# Fitting a nanobody to an HxlR-type helix-turn-helix protein

How does one binder accommodate both charged and oily side chains? The site considered here, on an HTH hxlR-type domain-containing protein, mixes arginines, a lysine and a glutamate with aromatic rings and a loop rich in proline and aliphatic residues. Covering nonpolar surface is generally favorable, whereas covering a charge is costly unless something replaces the water around it.

Target sequence: MATPHFHIPQAARDVYSASCPCRLVLDLLADKWSALALGALEAGPVRFGAIKTRLDGISPKVLTAVLRRLEKNELITRTIYPAVPLHVEYELTDLGRDACVPLGSLLSWVEDNVERFPDLP

Starting nanobody (VHH): QLQLVESGGGLVQAGGSLRLSCTASGSIGDAGWFRQGPGKEREFVAVISDSPSYPYYVDSVKGRFTISRDNAKNTLYLQMNSLKSEDTAVYYCAAEGSDDLGEFYWGKGTRVTVSS

Residues are numbered sequentially along each chain, with no antibody numbering scheme. All structures and binding outcomes here come from computation, and none has been measured. Each trial mutates the incumbent, the best binder so far, and is compared with it.

## Trial 1

Aspartate 99 to tyrosine and leucine 101 to tyrosine put aromatic rings into the binder's third variable loop, CDR3. The starting design has no reliable placement on the target, so its contacts are unknown.

The double tyrosine variant loses predicted affinity. Its placement is also uncertain, leaving no structural explanation.

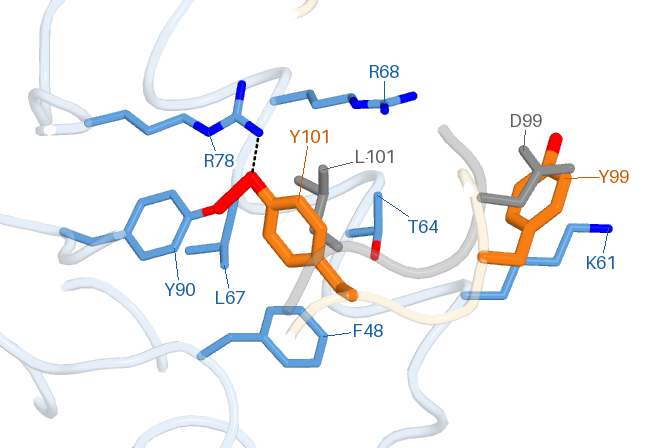
Aspartate 99 and leucine 101 to tyrosine, with old side chains gray, new ones orange and target residues, including Phe48, Thr64 and Arg68, blue. Dashes in these pictures mark polar contacts in a single prediction; the description keeps to bonds found in a majority of the models.

## Trial 2

Aspartate 99 to threonine and leucine 101 to threonine give the same positions small, polar side chains.

This binder is predicted to underperform the incumbent. It finds no dependable orientation either, so contacts cannot say why.

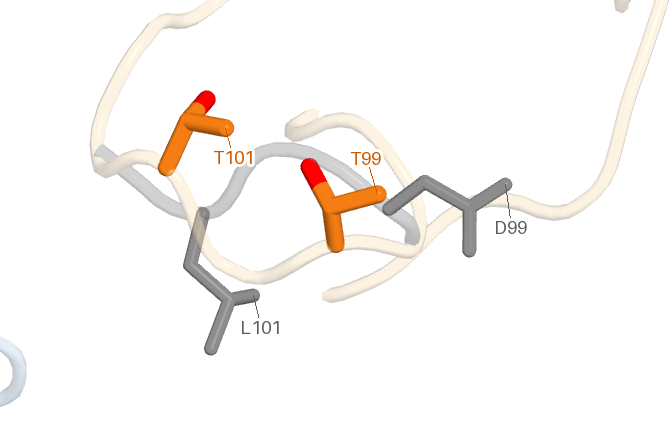
Aspartate 99 and leucine 101 to threonine, with the old binder laid onto the new pose and no target residue near enough to draw.

## Trial 3

Aspartate 30 to asparagine in CDR1 and aspartate 50 to asparagine in CDR2 remove two negative charges while preserving shape.

With these amides introduced, the predicted verdict is impaired binding. No contacts can be trusted, though losing acids plausibly hurts at a site bearing arginines.

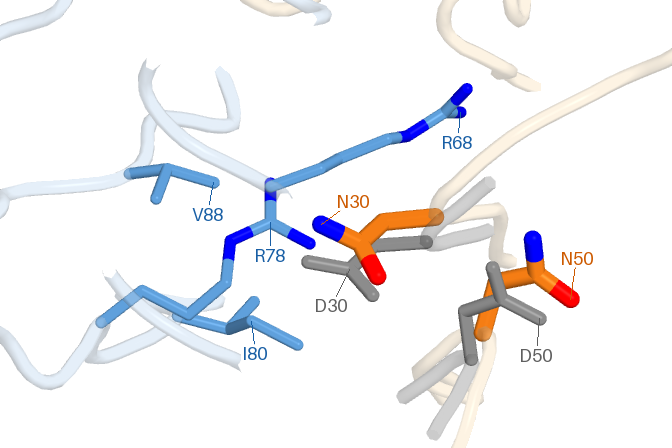
Aspartates 30 and 50 to asparagine, with target Arg68, Arg78, Ile80 and Val88.

## Trial 4

Serine 98 to threonine adds a methyl group to CDR3, and phenylalanine 104 to methionine swaps a ring for a flexible chain.

Together the changes decrease computed affinity. The binding geometry remains unresolved, and neither mutation can be singled out.

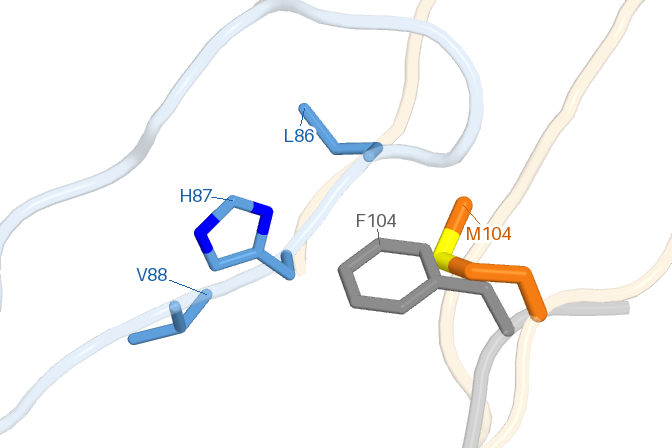
Phenylalanine 104 to methionine, with target Leu86, His87 and Val88.

## Trial 5

Glutamate 96 to tyrosine replaces a CDR3 acid with a ring, while leucine 101 to valine shortens a hydrophobic side chain.

The variant is expected to lose affinity, with no credible pose to explain it. The starting design remains the incumbent.

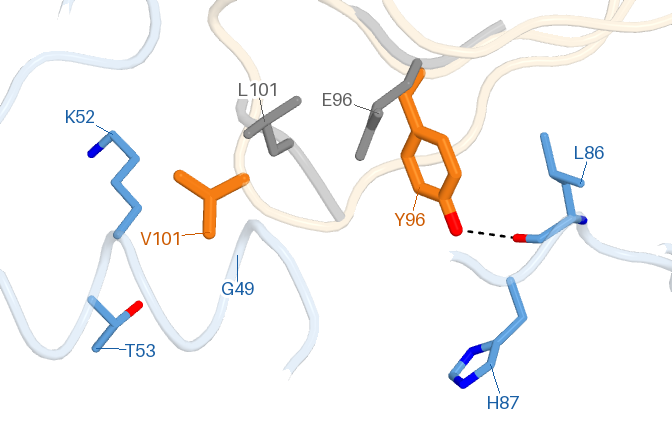
Glutamate 96 to tyrosine and leucine 101 to valine, with the old binder laid onto the new pose and target residues including Lys52, Leu86 and His87.

## Trial 6

Glycine 29 to phenylalanine adds a ring to CDR1. In CDR3, glutamate 96 to glutamine removes a charge and glycine 102 to serine adds a small side chain.

This binder outperforms the incumbent in the prediction and replaces it, now with a well-defined pose. Phe29 rests against target Arg68 and Arg78, Gln96 hydrogen-bonds to that same Arg78, and Ser102 meets target Phe48. Aromatic faces pair well with arginine's flat, positive end, which may help here, but the credit belongs to the three mutations jointly.

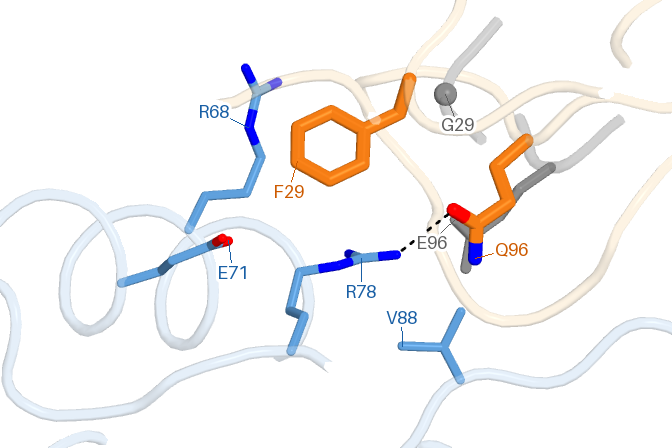
Glycine 29 to phenylalanine and glutamate 96 to glutamine, with target Arg68, Glu71, Arg78 and Val88.

## Trial 7

Phenylalanine 29 to glycine comes with serine 98 to leucine and serine 102 to alanine. In the incumbent, Phe29 covers both target arginines, Ser98 makes a backbone hydrogen bond to target Arg68, and Ser102 touches target Phe48.

If all three are introduced, modelled binding is impaired. The pose becomes uncertain again, perhaps because the ring is gone, although either serine could also matter.

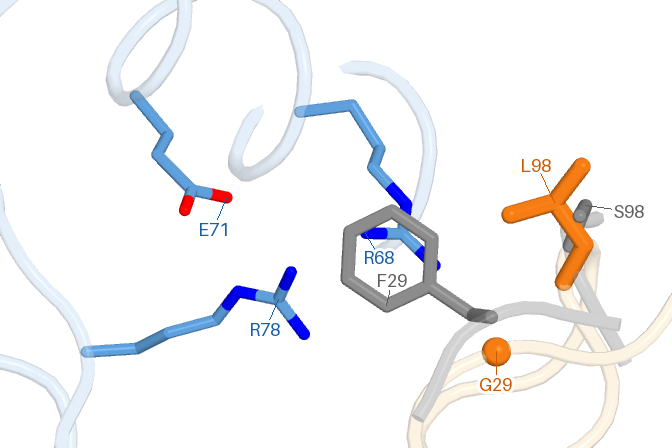
Phenylalanine 29 to glycine and serine 98 to leucine, with target Arg68, Glu71 and Arg78.

## Trial 8

Tyrosine 54 to phenylalanine removes a CDR2 hydroxyl, and glycine 97 to aspartate adds a CDR3 acid. Neither original residue touches the target consistently.

The pair increases predicted affinity and is kept. The new residues also lack stable partners, though elsewhere binder Arg42 now lies against target Val84. Any benefit is presumably indirect.

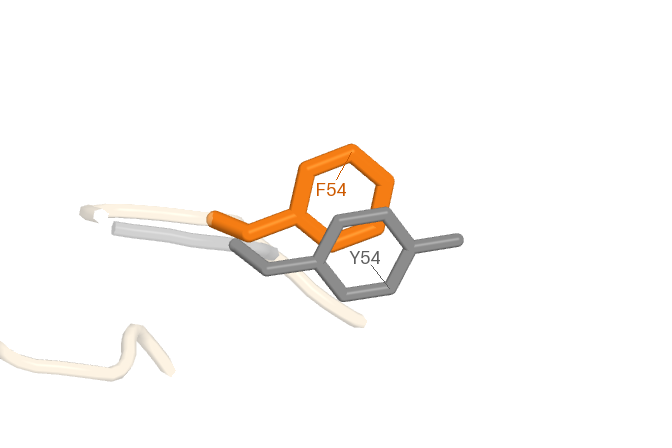
Tyrosine 54 to phenylalanine, with no target residue close enough to show.

## Trial 9

Phenylalanine 29 to glutamine replaces the ring on target Arg68 and Arg78 with an amide. Aspartate 100 to methionine alters a residue that only grazes target Pro60 and Thr64.

This variant loses a great deal of predicted affinity and has no reliable placement. Glutamine may be a poor substitute for an aromatic face, but the lost acid could contribute too.

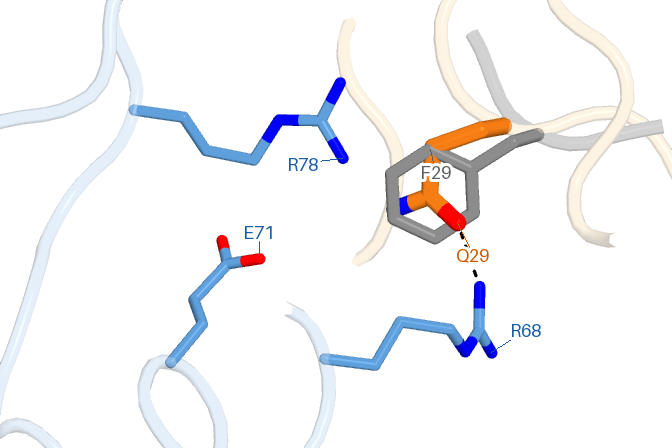
Phenylalanine 29 to glutamine, with target Arg68, Glu71 and Arg78.

## Trial 10

Proline 55 to threonine frees the backbone near the end of CDR2, and glutamate 103 to glutamine neutralizes a CDR3 charge. Neither position has a lasting target contact.

The binder is computed to outperform the incumbent and takes its place. Both positions still lack partners, but framework Phe44 gains contact with target Leu86, and binder Trp106 with target Val84 and Pro85. Gln96 loses its hydrogen bond to target Arg78. A better fit around the target's nonpolar loop may outweigh that loss.

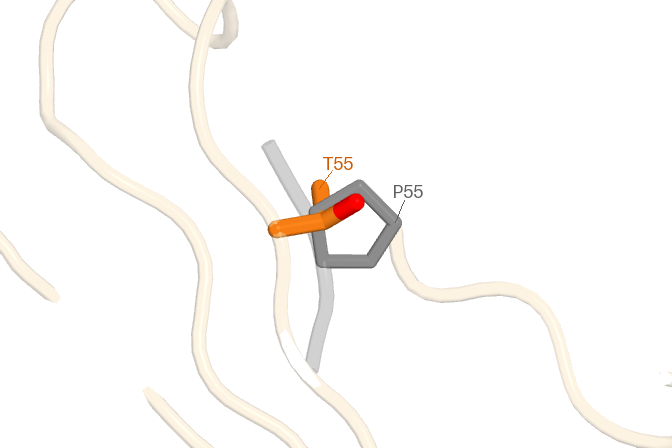
Proline 55 to threonine, with no target residue within drawing distance.

## Trial 11

Phenylalanine 29 to tyrosine adds a hydroxyl to the ring on the target arginines. Leucine 101 to serine shrinks a residue that lies against target Phe48 and Thr64 and makes a backbone hydrogen bond to the latter.

With both introduced, the predicted verdict is severe impairment. Yet Tyr29 retains its packing and adds hydrogen bonds to target Glu71 and Arg78. Ser101 keeps the backbone bond and the contact with target Phe48, but no longer packs against Thr64. New hydrogen bonds must repay the cost of displacing water, and these may not offset the leucine's lost nonpolar surface.

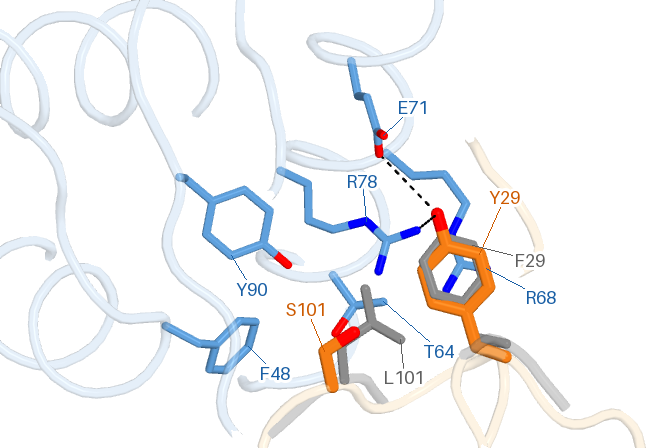
Phenylalanine 29 to tyrosine and leucine 101 to serine, with target residues including Phe48, Thr64, Glu71 and Arg78.

## Trial 12

Aspartate 30 to tyrosine replaces a residue that forms a salt bridge with target Arg78 and touches target Ile80. Tyrosine 56 to tryptophan enlarges the ring on target Pro82.

These changes sharply decrease modelled affinity, and no clear pose survives. Losing the salt bridge is a likely cause, though tryptophan might also crowd the proline.

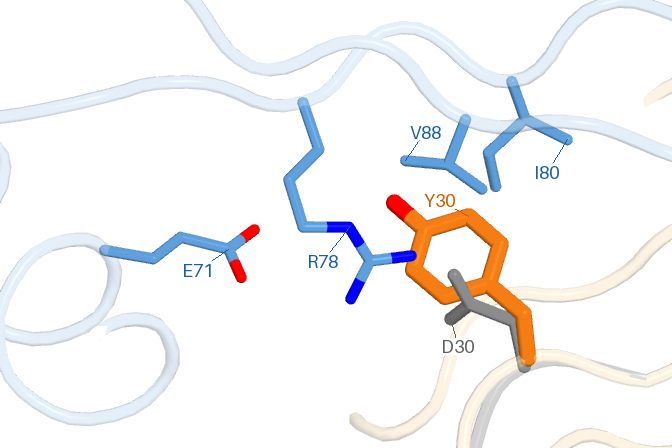
Aspartate 30 to tyrosine, laid onto the earlier design's pose, with target Glu71, Arg78, Ile80 and Val88.

## Trial 13

Aspartate 30 to isoleucine joins aspartate 100 to proline and phenylalanine 104 to asparagine. Beforehand, Asp30 pairs with target Arg78, Asp100 brushes target Pro60 and Thr64, and Phe104 sits against target Leu86 and Val88.

The variant suffers a large predicted loss of affinity and cannot be placed with confidence. A missing charge pair, a constrained loop and lost hydrophobic packing are all possible causes.

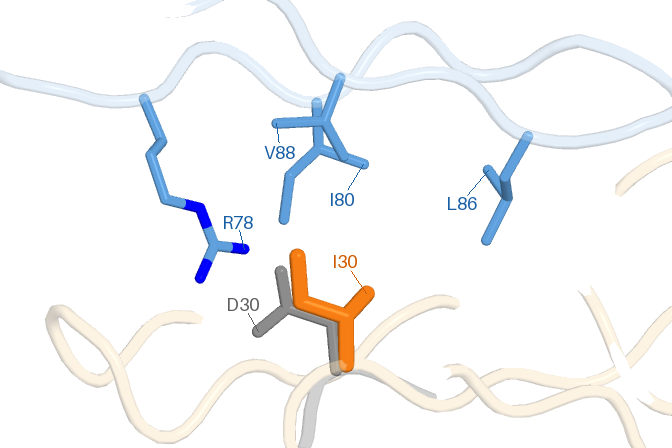
Aspartate 30 to isoleucine, laid onto the earlier design's pose, with target Arg78, Ile80, Leu86 and Val88.

## Trial 14

Aspartate 30 to arginine reverses the charge facing target Arg78. Aspartate 100 to tyrosine and leucine 101 to valine reshape the stretch beside target Phe48, Pro60 and Thr64.

This binder is predicted to fall far short of the incumbent, and its orientation is unresolved. Repulsion between arginines is plausible. Every replacement of Asp30 so far accompanies a worse prediction, although none is tested alone.

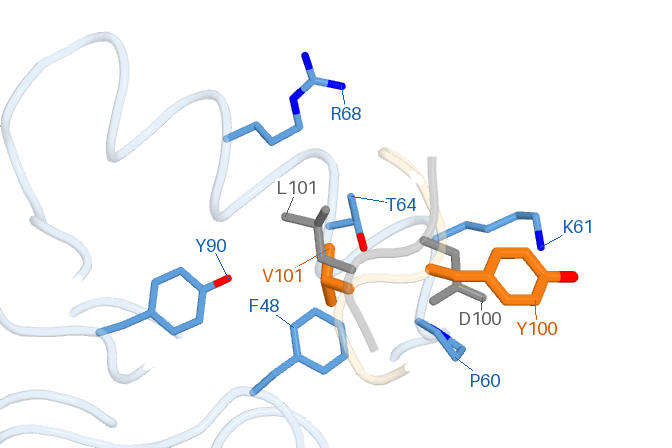
Aspartate 100 to tyrosine and leucine 101 to valine, laid onto the earlier design's pose, with target residues including Phe48, Pro60 and Thr64.

## Trial 15

Phenylalanine 29 to asparagine puts a short amide where the ring meets the target arginines. Serine 98 to alanine trims the residue with a backbone bond to target Arg68.

If both are introduced, binding is expected to weaken. Asn29 hydrogen-bonds to target Arg68, binder Asp50 gains a salt bridge to it, and Ala98 preserves the backbone bond. These polar contacts apparently cannot replace a ring spanning both arginines.

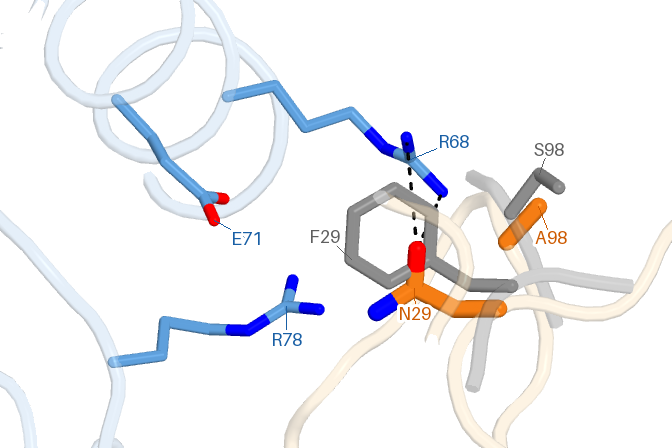
Phenylalanine 29 to asparagine and serine 98 to alanine, with target Arg68, Glu71 and Arg78.

## Trial 16

Serine 49 to aspartate adds an acid at a CDR2 position without a regular partner. Serine 98 to alanine again removes the hydroxyl from the residue bonded to target Arg68.

The combination increases predicted affinity and becomes the incumbent. Asp49 lightly contacts target Arg78 and Ile80, while Ala98 keeps the backbone bond. Extra negative charge near the arginine may help. Alanine's presence here also suggests that Asn29 is the liability in the previous trial.

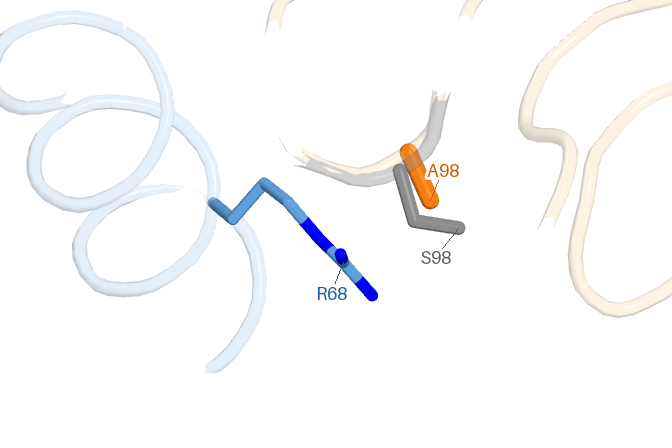
Serine 98 to alanine, with target Arg68.

## Trial 17

Phenylalanine 29 to glycine removes the ring from the target arginines, and alanine 98 to serine restores a hydroxyl beside the backbone bond to target Arg68.

The variant loses computed affinity. Gly29 scarcely reaches target Arg68, Ser98 retains its bond, and binder Asp50 again gains a salt bridge to that arginine. Lost aromatic packing is the simplest reading.

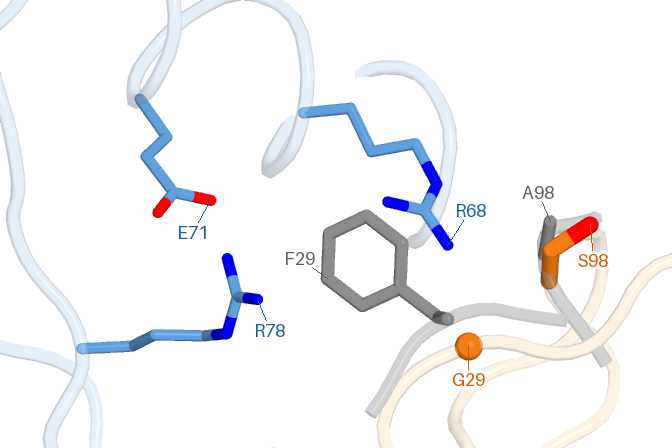
Phenylalanine 29 to glycine and alanine 98 to serine, with target Arg68, Glu71 and Arg78.

## Trial 18

Valine 47 to leucine lengthens a framework side chain touching target Leu86. Proline 52 to glycine loosens CDR2 at a position with no persistent target contact.

The binder is predicted to outperform the incumbent, and both mutations stay. Leu47 reaches target Ile80 and Pro82 as well as Leu86, and binder Phe34 and Phe104 gain contact with target Pro85. Fuller hydrophobic packing probably helps, though Gly52, still without a partner, could act through loop shape.

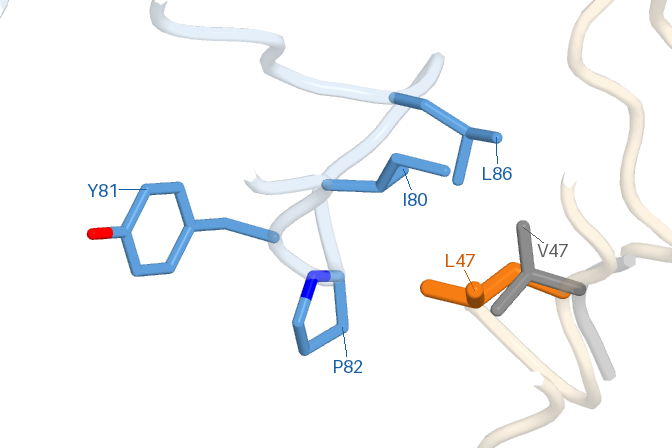
Valine 47 to leucine, with target Ile80, Tyr81, Pro82 and Leu86.

## What this target wants

The best design overall comes from trial 18. It combines the mutations of trials 6, 8, 10, 16 and 18, has a confidently modelled interface, and is predicted to bind far better than the start.

Final sequence: QLQLVESGGGLVQAGGSLRLSCTASGSIFDAGWFRQGPGKEREFVALIDDSGSFTYYVDSVKGRFTISRDNAKNTLYLQMNSLKSEDTAVYYCAAQDADDLSQFYWGKGTRVTVSS

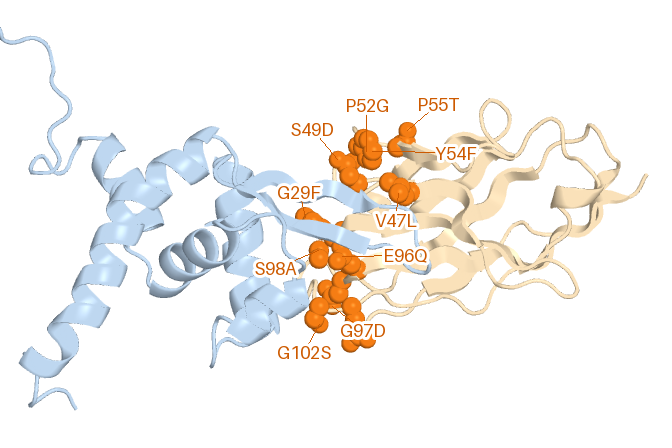
The whole final complex, with the target pale blue, the binder pale orange and side chains that differ from the start as orange spheres.

At target Arg68 and Arg78, the predictions favor an aromatic ring supported by acids. Binder Phe29 spans both arginines, Asp30 and Asp50 form salt bridges with target Arg78, and small Ala98 makes a backbone hydrogen bond to target Arg68.

Along target Ile80 to Val88, they favor large hydrophobic side chains: binder Phe34, Phe44, Leu47, Tyr56, Phe104 and Trp106, with Arg42 adding contact at target Val84. On the target's helices, they favor binder Leu101 against Phe48 and Thr64, with Ser102 also touching that phenylalanine.

Because the mutations come in groups, each preference is an inference. With that caution, the predictions argue against removing or reversing the binder's charge at position 30, replacing Phe29 with a small or polar residue, or trading the nonpolar bulk at positions 101 and 104 for polar groups.